# Minibinder substitutions against a KANL3/Tex30 hydrolase-like domain

A loop tryptophan is the most distinctive residue of this site on the KANL3/Tex30 alpha/beta hydrolase-like domain-containing protein. The starting 68-residue minibinder lays its first strand along a neighbouring target strand, and its second helix against the tryptophan and a target helix. All structures and effects on binding here are computed, not measured.

Target: MRGQIILSHGADTGPDATKVSLLAEHAETLGWRAIRPDYRREDALGLAAAVPGRLEKLCATIDACAEPPVLAGSSLGAFVSALASCRRKVAGLFLLATPTAIPGYAQPLDLATDVPSLFIHGWRDAICPLEALLGFAGNRRLPLLILDDDHRLGASLPTLAAQLQLFLDTRA

Starting binder: MSRSASITLFPEYPEGPSPEERRRGREGLEEALSVSVDPRRRRILREVLERFDSDPDLVVSVNVRLFR

Substitutions are always in the binder, and each mutant is built on the best design so far.

Mutant 1 combines L45M and F67M. Helix residue L45 rests on target W123, while loop residue F67 has no steady contact. With both present, the binder's hold is predicted to loosen. M45 still meets W123 and M67 stays unengaged, so the contacts do not explain the loss.

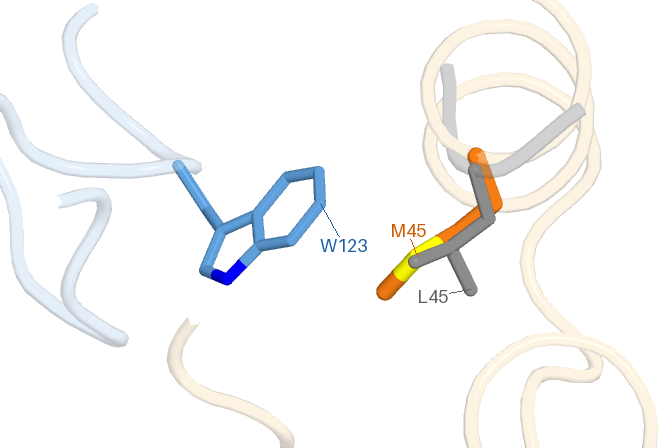
L45M beside target W123, with the old side chain gray, the new one orange and target residues blue, as in all close-ups. Each close-up shows one of several predicted models, with close polar atoms joined by dashes; the text goes by what most predictions agree on, which may be fewer bonds.

Mutant 2 carries R40E and D55K. Helix residue R40 hydrogen-bonds to the target's W123 backbone and forms a salt bridge with its E131; loop residue D55 pairs with target R141. Predicted binding falls far short of the best design so far. No reliable pose emerges, plausibly because both substitutions put like charges face to face.

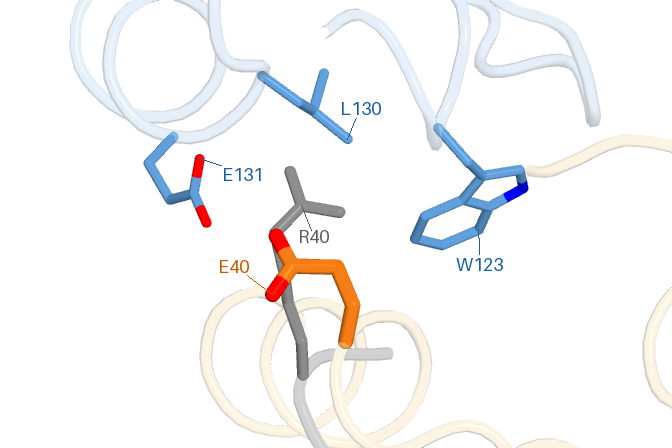
R40E with target W123, L130 and E131.

Mutant 3 carries I7V, F10Y and R41I. On the strand, I7 touches target W123 and pairs backbones with I146, and F10 grazes target P143. Helix residue R41 meets target W123 and D148. This form is predicted to perform worse. V7 keeps its contacts and Y10 reaches target G138, R141 and L142, but I41 cannot form the D148 salt bridge, which may contribute.

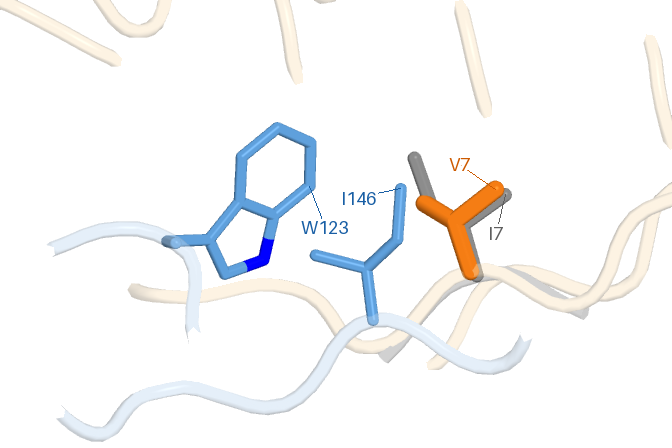
I7V with target W123 and I146.

Mutant 4 pairs I44A with D57Q. Helix residue I44 nestles among target W123, L130 and E131, and loop residue D57 forms a salt bridge with target R141. All told, it is predicted to bind much more weakly. Its placement is uncertain. Alanine probably leaves a hydrophobic gap, while glutamine gives up a complementary charge.

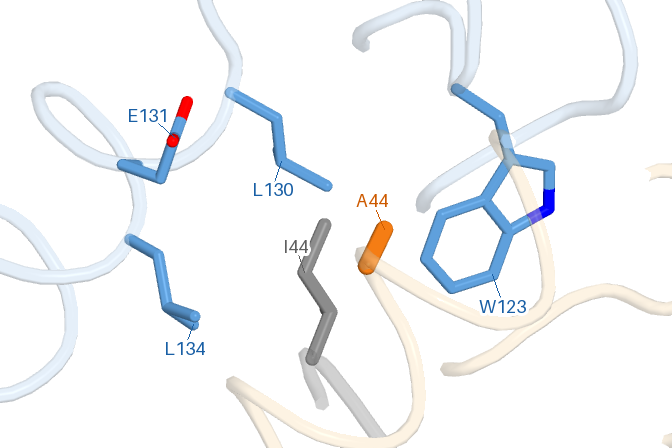
I44A with target W123, L130, E131 and L134.

Mutant 5 carries I7M, R51T and D55Y. I7 lies against target W123, helix residue R51 touches target G138 and hydrogen-bonds to N139, and D55 pairs with target R141. Binding is expected to fall sharply. No dependable pose results, perhaps because threonine lacks arginine's reach and tyrosine lacks aspartate's charge.

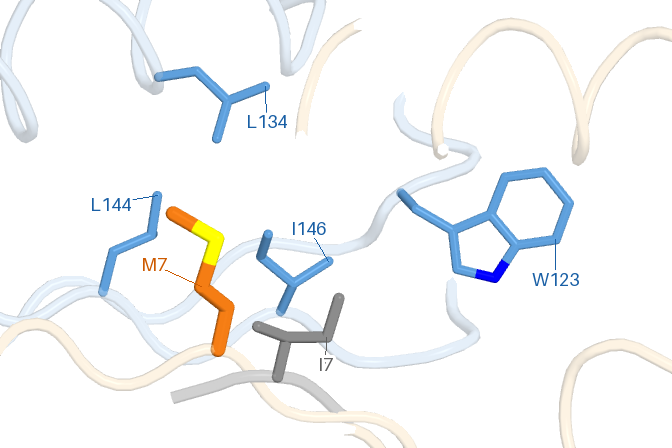
I7M with target W123, L134, L144 and I146.

Mutant 6 carries L9F, R40K and D55M. Strand residue L9 pairs backbones with target L144, while R40 and D55 bridge to target E131 and R141. Against the best design so far, these substitutions lower predicted affinity. F9 contacts target L134 and L144, but both salt bridges go, as do the backbone bonds from binder positions 7 and 9. The added packing apparently cannot compensate.

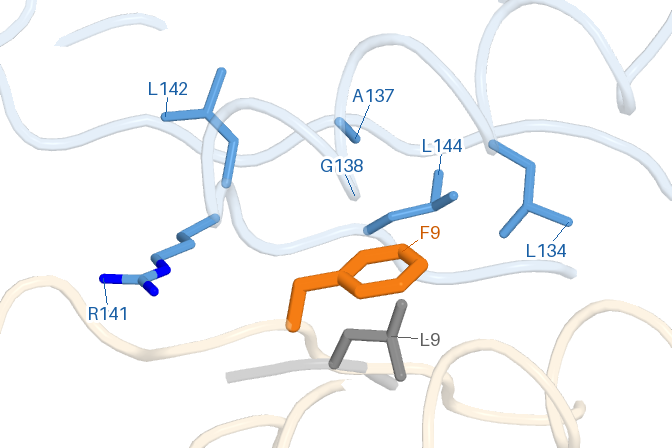
L9F with target L134, A137, G138, R141, L142 and L144.

Mutant 7 pairs S4R with R51I. Loop residue S4 touches target D148, and R51 meets target G138 and N139. With these substitutions, the modelled hold loosens. R4 only brushes target D148 and T159, and I51 turns to target L134. Isoleucine cannot hydrogen-bond to N139, a possible cause.

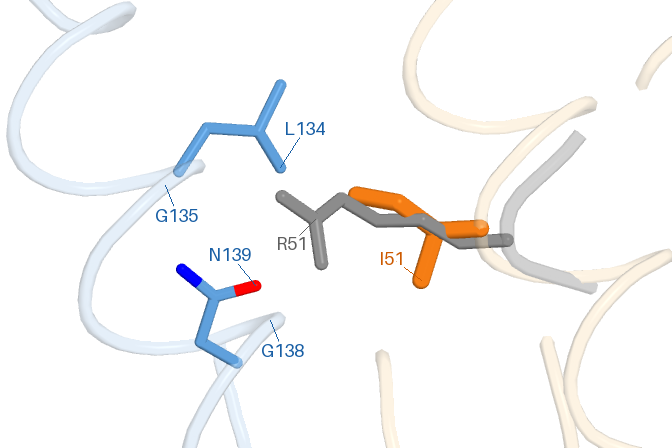
R51I with target L134, G135, G138 and N139.

Mutant 8 carries L9G and V48D. L9 pairs with the target's L144 backbone, and helix residue V48 sits on target L134. Its predicted binding badly underperforms the best design so far. The complex has no trustworthy pose. Glycine may make the strand too flexible, and aspartate puts charge against a hydrophobic surface.

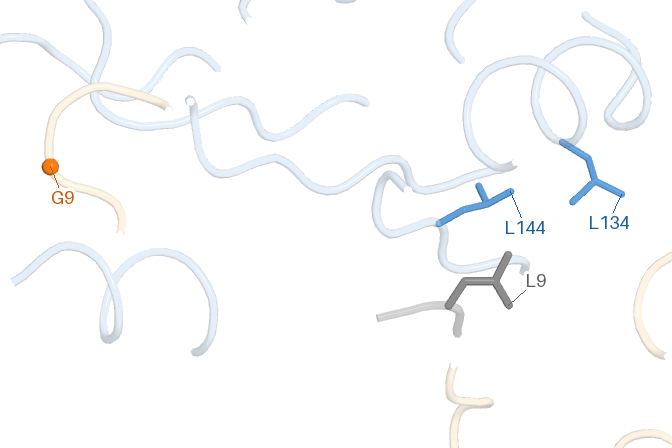
L9G overlaid on the earlier design's pose, with target L134 and L144.

Mutant 9 carries I7T and F10W. I7 contacts target W123 and I146, while F10 skims target P143. Against the target, this form is predicted to perform far worse. It cannot be placed with confidence. Threonine may be too polar beside W123, or tryptophan too bulky at position 10.

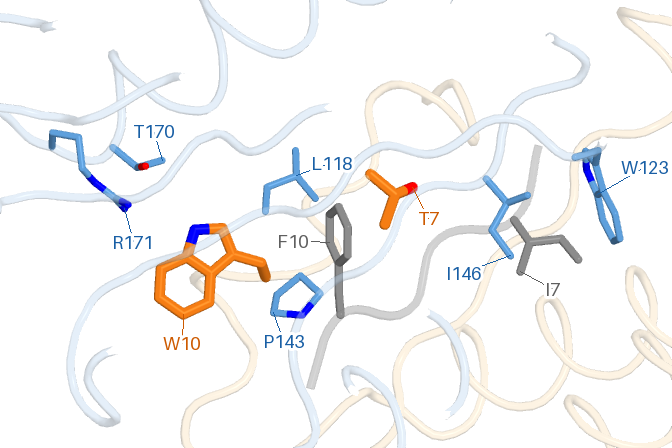
F10W and I7T overlaid on the earlier design's pose, with target L118, W123, P143, I146, T170 and R171.

Mutant 10 carries A5K, E47D and V48N. Strand residue A5 lightly touches target W123, I146 and D148; helix residues E47 and V48 cover target L134. Overall, it is expected to bind far more weakly. No convincing pose appears. As in mutant 8, a polar residue at position 48 probably suits L134 poorly, though neither mutant isolates it.

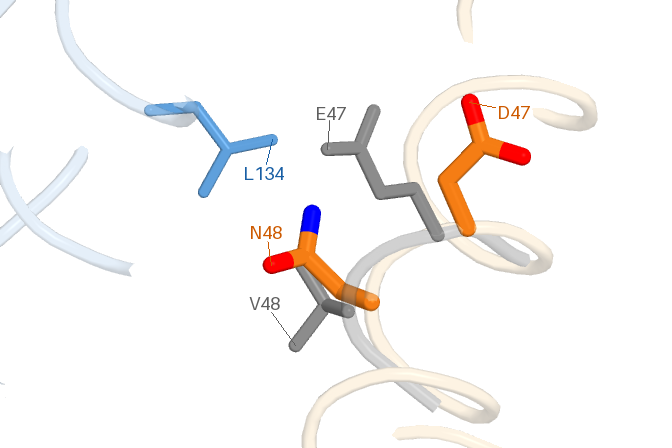
V48N and E47D overlaid on the earlier design's pose, with target L134.

Mutant 11 makes the strand substitutions F10L and E12W. F10 grazes target P143, and E12 has no lasting contact. For this pair, binding is expected to rise greatly. L10 and W12 only brush target P143 and R141, respectively. Elsewhere, binder S6 and R51 gain hydrogen bonds to the backbones of target I146 and G138, while binder R41 loses its D148 salt bridge. The benefit may be indirect, through a better-seated strand. Both substitutions are carried forward.

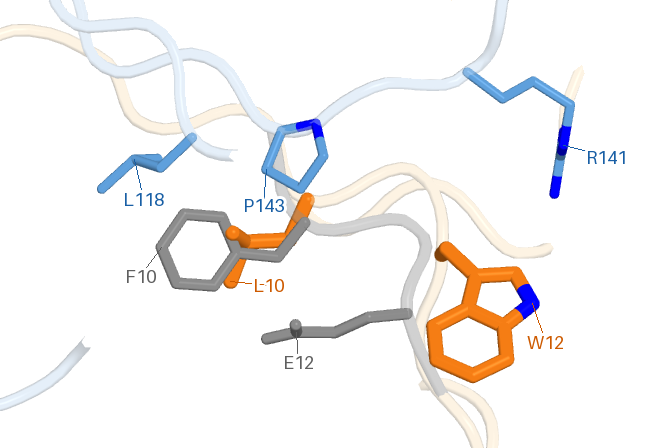
E12W and F10L with target L118, R141 and P143.

Mutant 12 carries I7M, R51I and F67W. I7 now lies on target W123 and I146, R51 bonds to target G138 and N139, and F67 touches target W123. Relative to mutant 11, predicted affinity drops steeply. M7 and W67 keep the old contacts, but I51 only rests on target L134 and G138, and binder S6 loses its backbone bond. The missing hydrogen bonds are a likely cause.

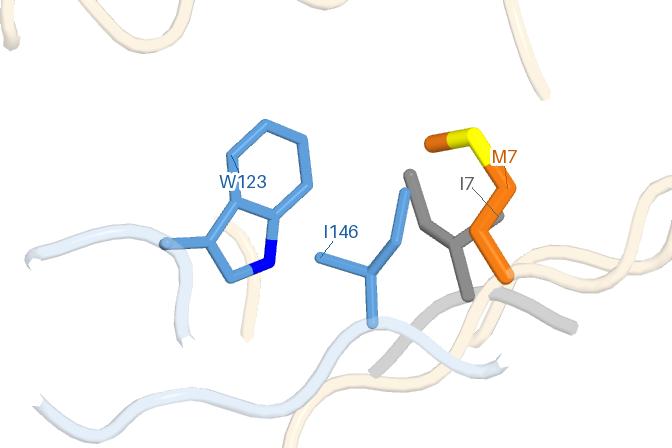
I7M with target W123 and I146.

Mutant 13 pairs I7V with L45I. Both original residues touch target W123, and I7 also lies on I146. With the pair present, the predicted hold loosens greatly. V7 keeps only its backbone bond, I45 hardly reaches W123, and binder S6 and T8 lose their strand contacts. Thinner packing in this pose may outweigh new bonds from binder A5 to W123 and R41 to target D148.

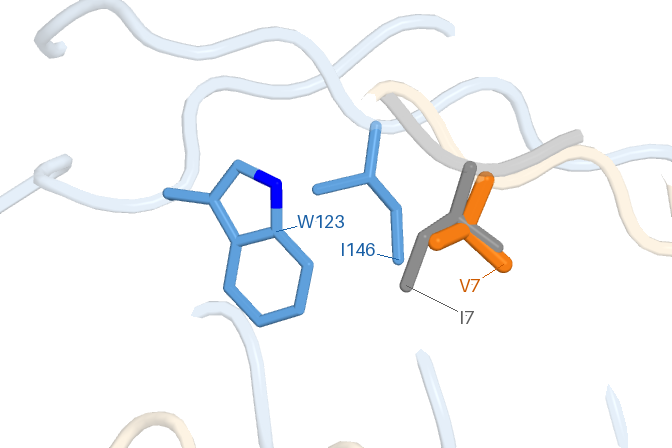
I7V with target W123 and I146.

Mutant 14 carries R3L and L10M. Loop residue R3 grazes target T159, and L10 grazes target P143. Its modelled binding trails the best design so far. L3 brushes target D148, M10 settles on P143, and binder S4 and A5 gain hydrogen bonds. However, the S6 and R51 bonds gained in mutant 11 disappear, along with binder T8's contact with target L145, which may explain the decline.

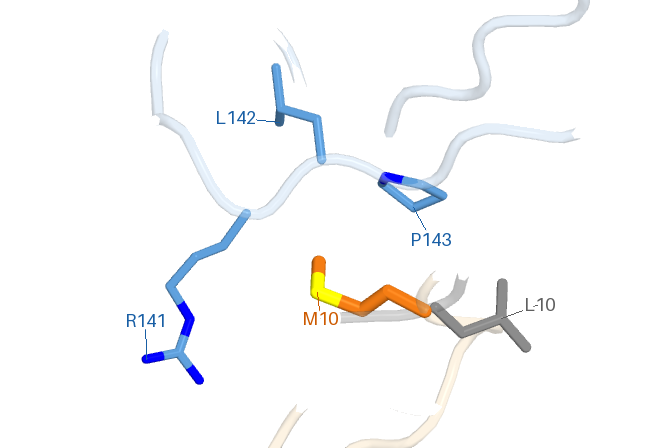
L10M with target R141, L142 and P143.

Mutant 15 carries I7V, P11L and F67H. I7 contacts target W123 and I146, strand residue P11 lies on target R141, L142 and P143, and F67 touches W123. This form is predicted to perform far better. The pose shifts and the strand pairing slides by two residues, so binder L11 now bonds with target L144, and binder L9 with I146. V7 and L9 lie on W123, V7 also bonding to it through the backbone. Binder S6 hydrogen-bonds to target D148, which H67 grazes. Unlike proline, leucine has a backbone NH, which may allow the new pairing, although P11L is not tested alone. All three substitutions are carried forward.

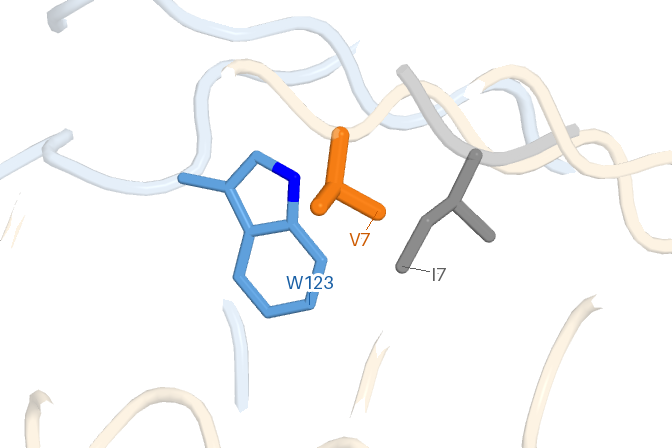
I7V with target W123, the previous binder overlaid on the new pose.

Mutant 16 carries V7M, E47I and R51N. V7 holds target W123, E47 covers target L134, and R51 meets target G138 and N139. All told, predicted binding is much weaker than for mutant 15. The pose shifts: M7 moves to target L145 and L147, binder L9 leaves W123, and binder S6 and T8 pair backbones with target D148 and I146. I47 stays on L134, which N51 merely brushes. Losing the W123 and N139 contacts probably matters.

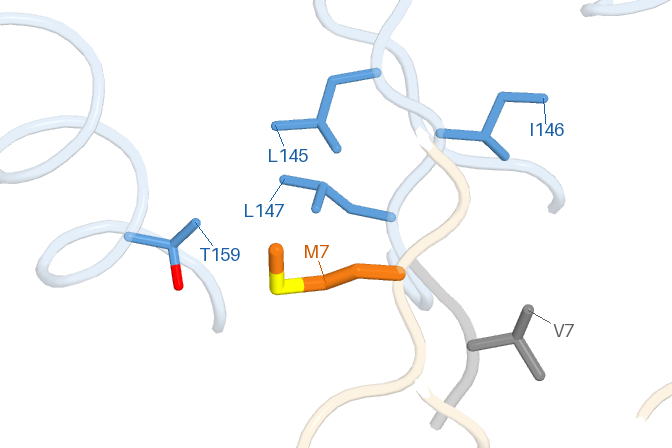
V7M with target L145, I146, L147 and T159, the previous binder overlaid on the new pose.

Mutant 17 pairs R40Q with L45I. R40 bonds to target E131 and the W123 backbone, and L45 rests on W123. Here binding is expected to hold about level. Q40 hydrogen-bonds to E131 and I45 stays on W123, suggesting that a neutral donor can replace the salt bridge in this design. Neither substitution is kept.

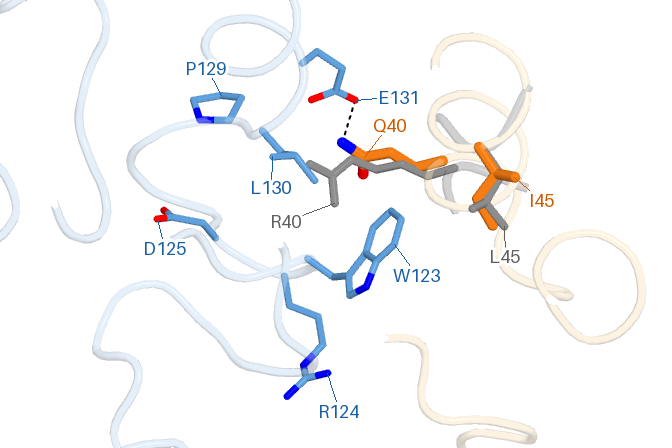
R40Q and L45I with target W123, R124, D125, P129, L130 and E131.

Mutant 18 makes the strand substitutions S6Y, L10I and L11G. S6 bonds to target D148, L10 lies on target L145, and L11 pairs with target L144. With the best design so far as baseline, predicted affinity is far lower. The pose shifts: Y6 meets target W123, I10 takes over L144, G11 skims target P143, and binder W12 reaches target R141 and L142. Binder V7 and L9 lose their backbone bonds, so disrupted strand pairing is the likely cause.

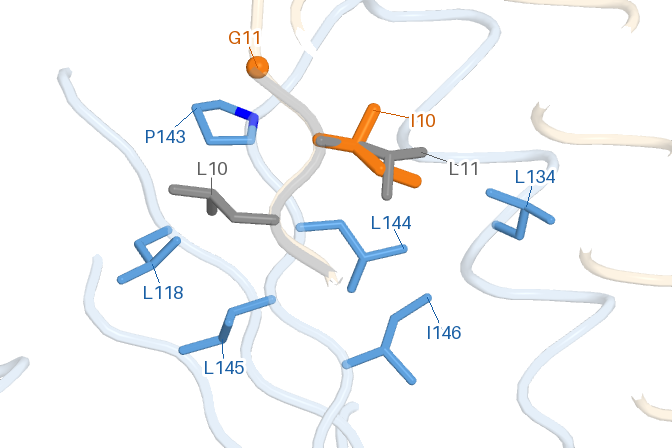
L10I and L11G with target L118, L134, P143, L144, L145 and I146.

The best design overall is mutant 15, which carries I7V, F10L, P11L, E12W and F67H. It has a confidently modelled interface and is predicted to bind far better than the start.

Final binder: MSRSASVTLLLWYPEGPSPEERRRGREGLEEALSVSVDPRRRRILREVLERFDSDPDLVVSVNVRLHR

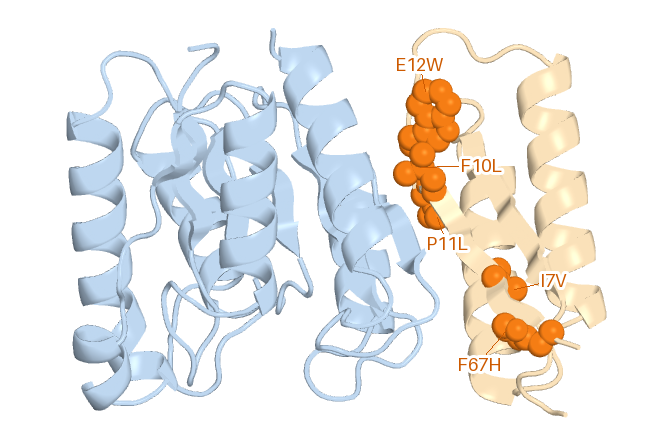
The final complex, with the target pale blue, the binder pale orange and side chains that differ from the start as orange spheres.

The predictions favor a binder strand that pairs with target L144 and I146, through binder L11 and L9, with L10 on target L145 and a small polar S6 at target D148. They also favor aliphatic side chains at binder positions 7, 9, 44 and 45 around target W123, and a hydrophobic residue at 48 against target L134. Valine at 7 appears in an improved design only alongside the new strand pairing.

Around this core, the favored designs keep a long hydrogen-bond donor at binder position 40 and an arginine at 43 for target E131, arginine at 51 for target G138 and N139, and aspartates at 55 and 57 for target R141. Because every mutant combines substitutions, individual roles remain inferences. The predictions argue against charge reversals at these positions, glycine in the pairing strand, methionine at 7, alanine at 44, polar residues at 48 and shorter side chains at 51.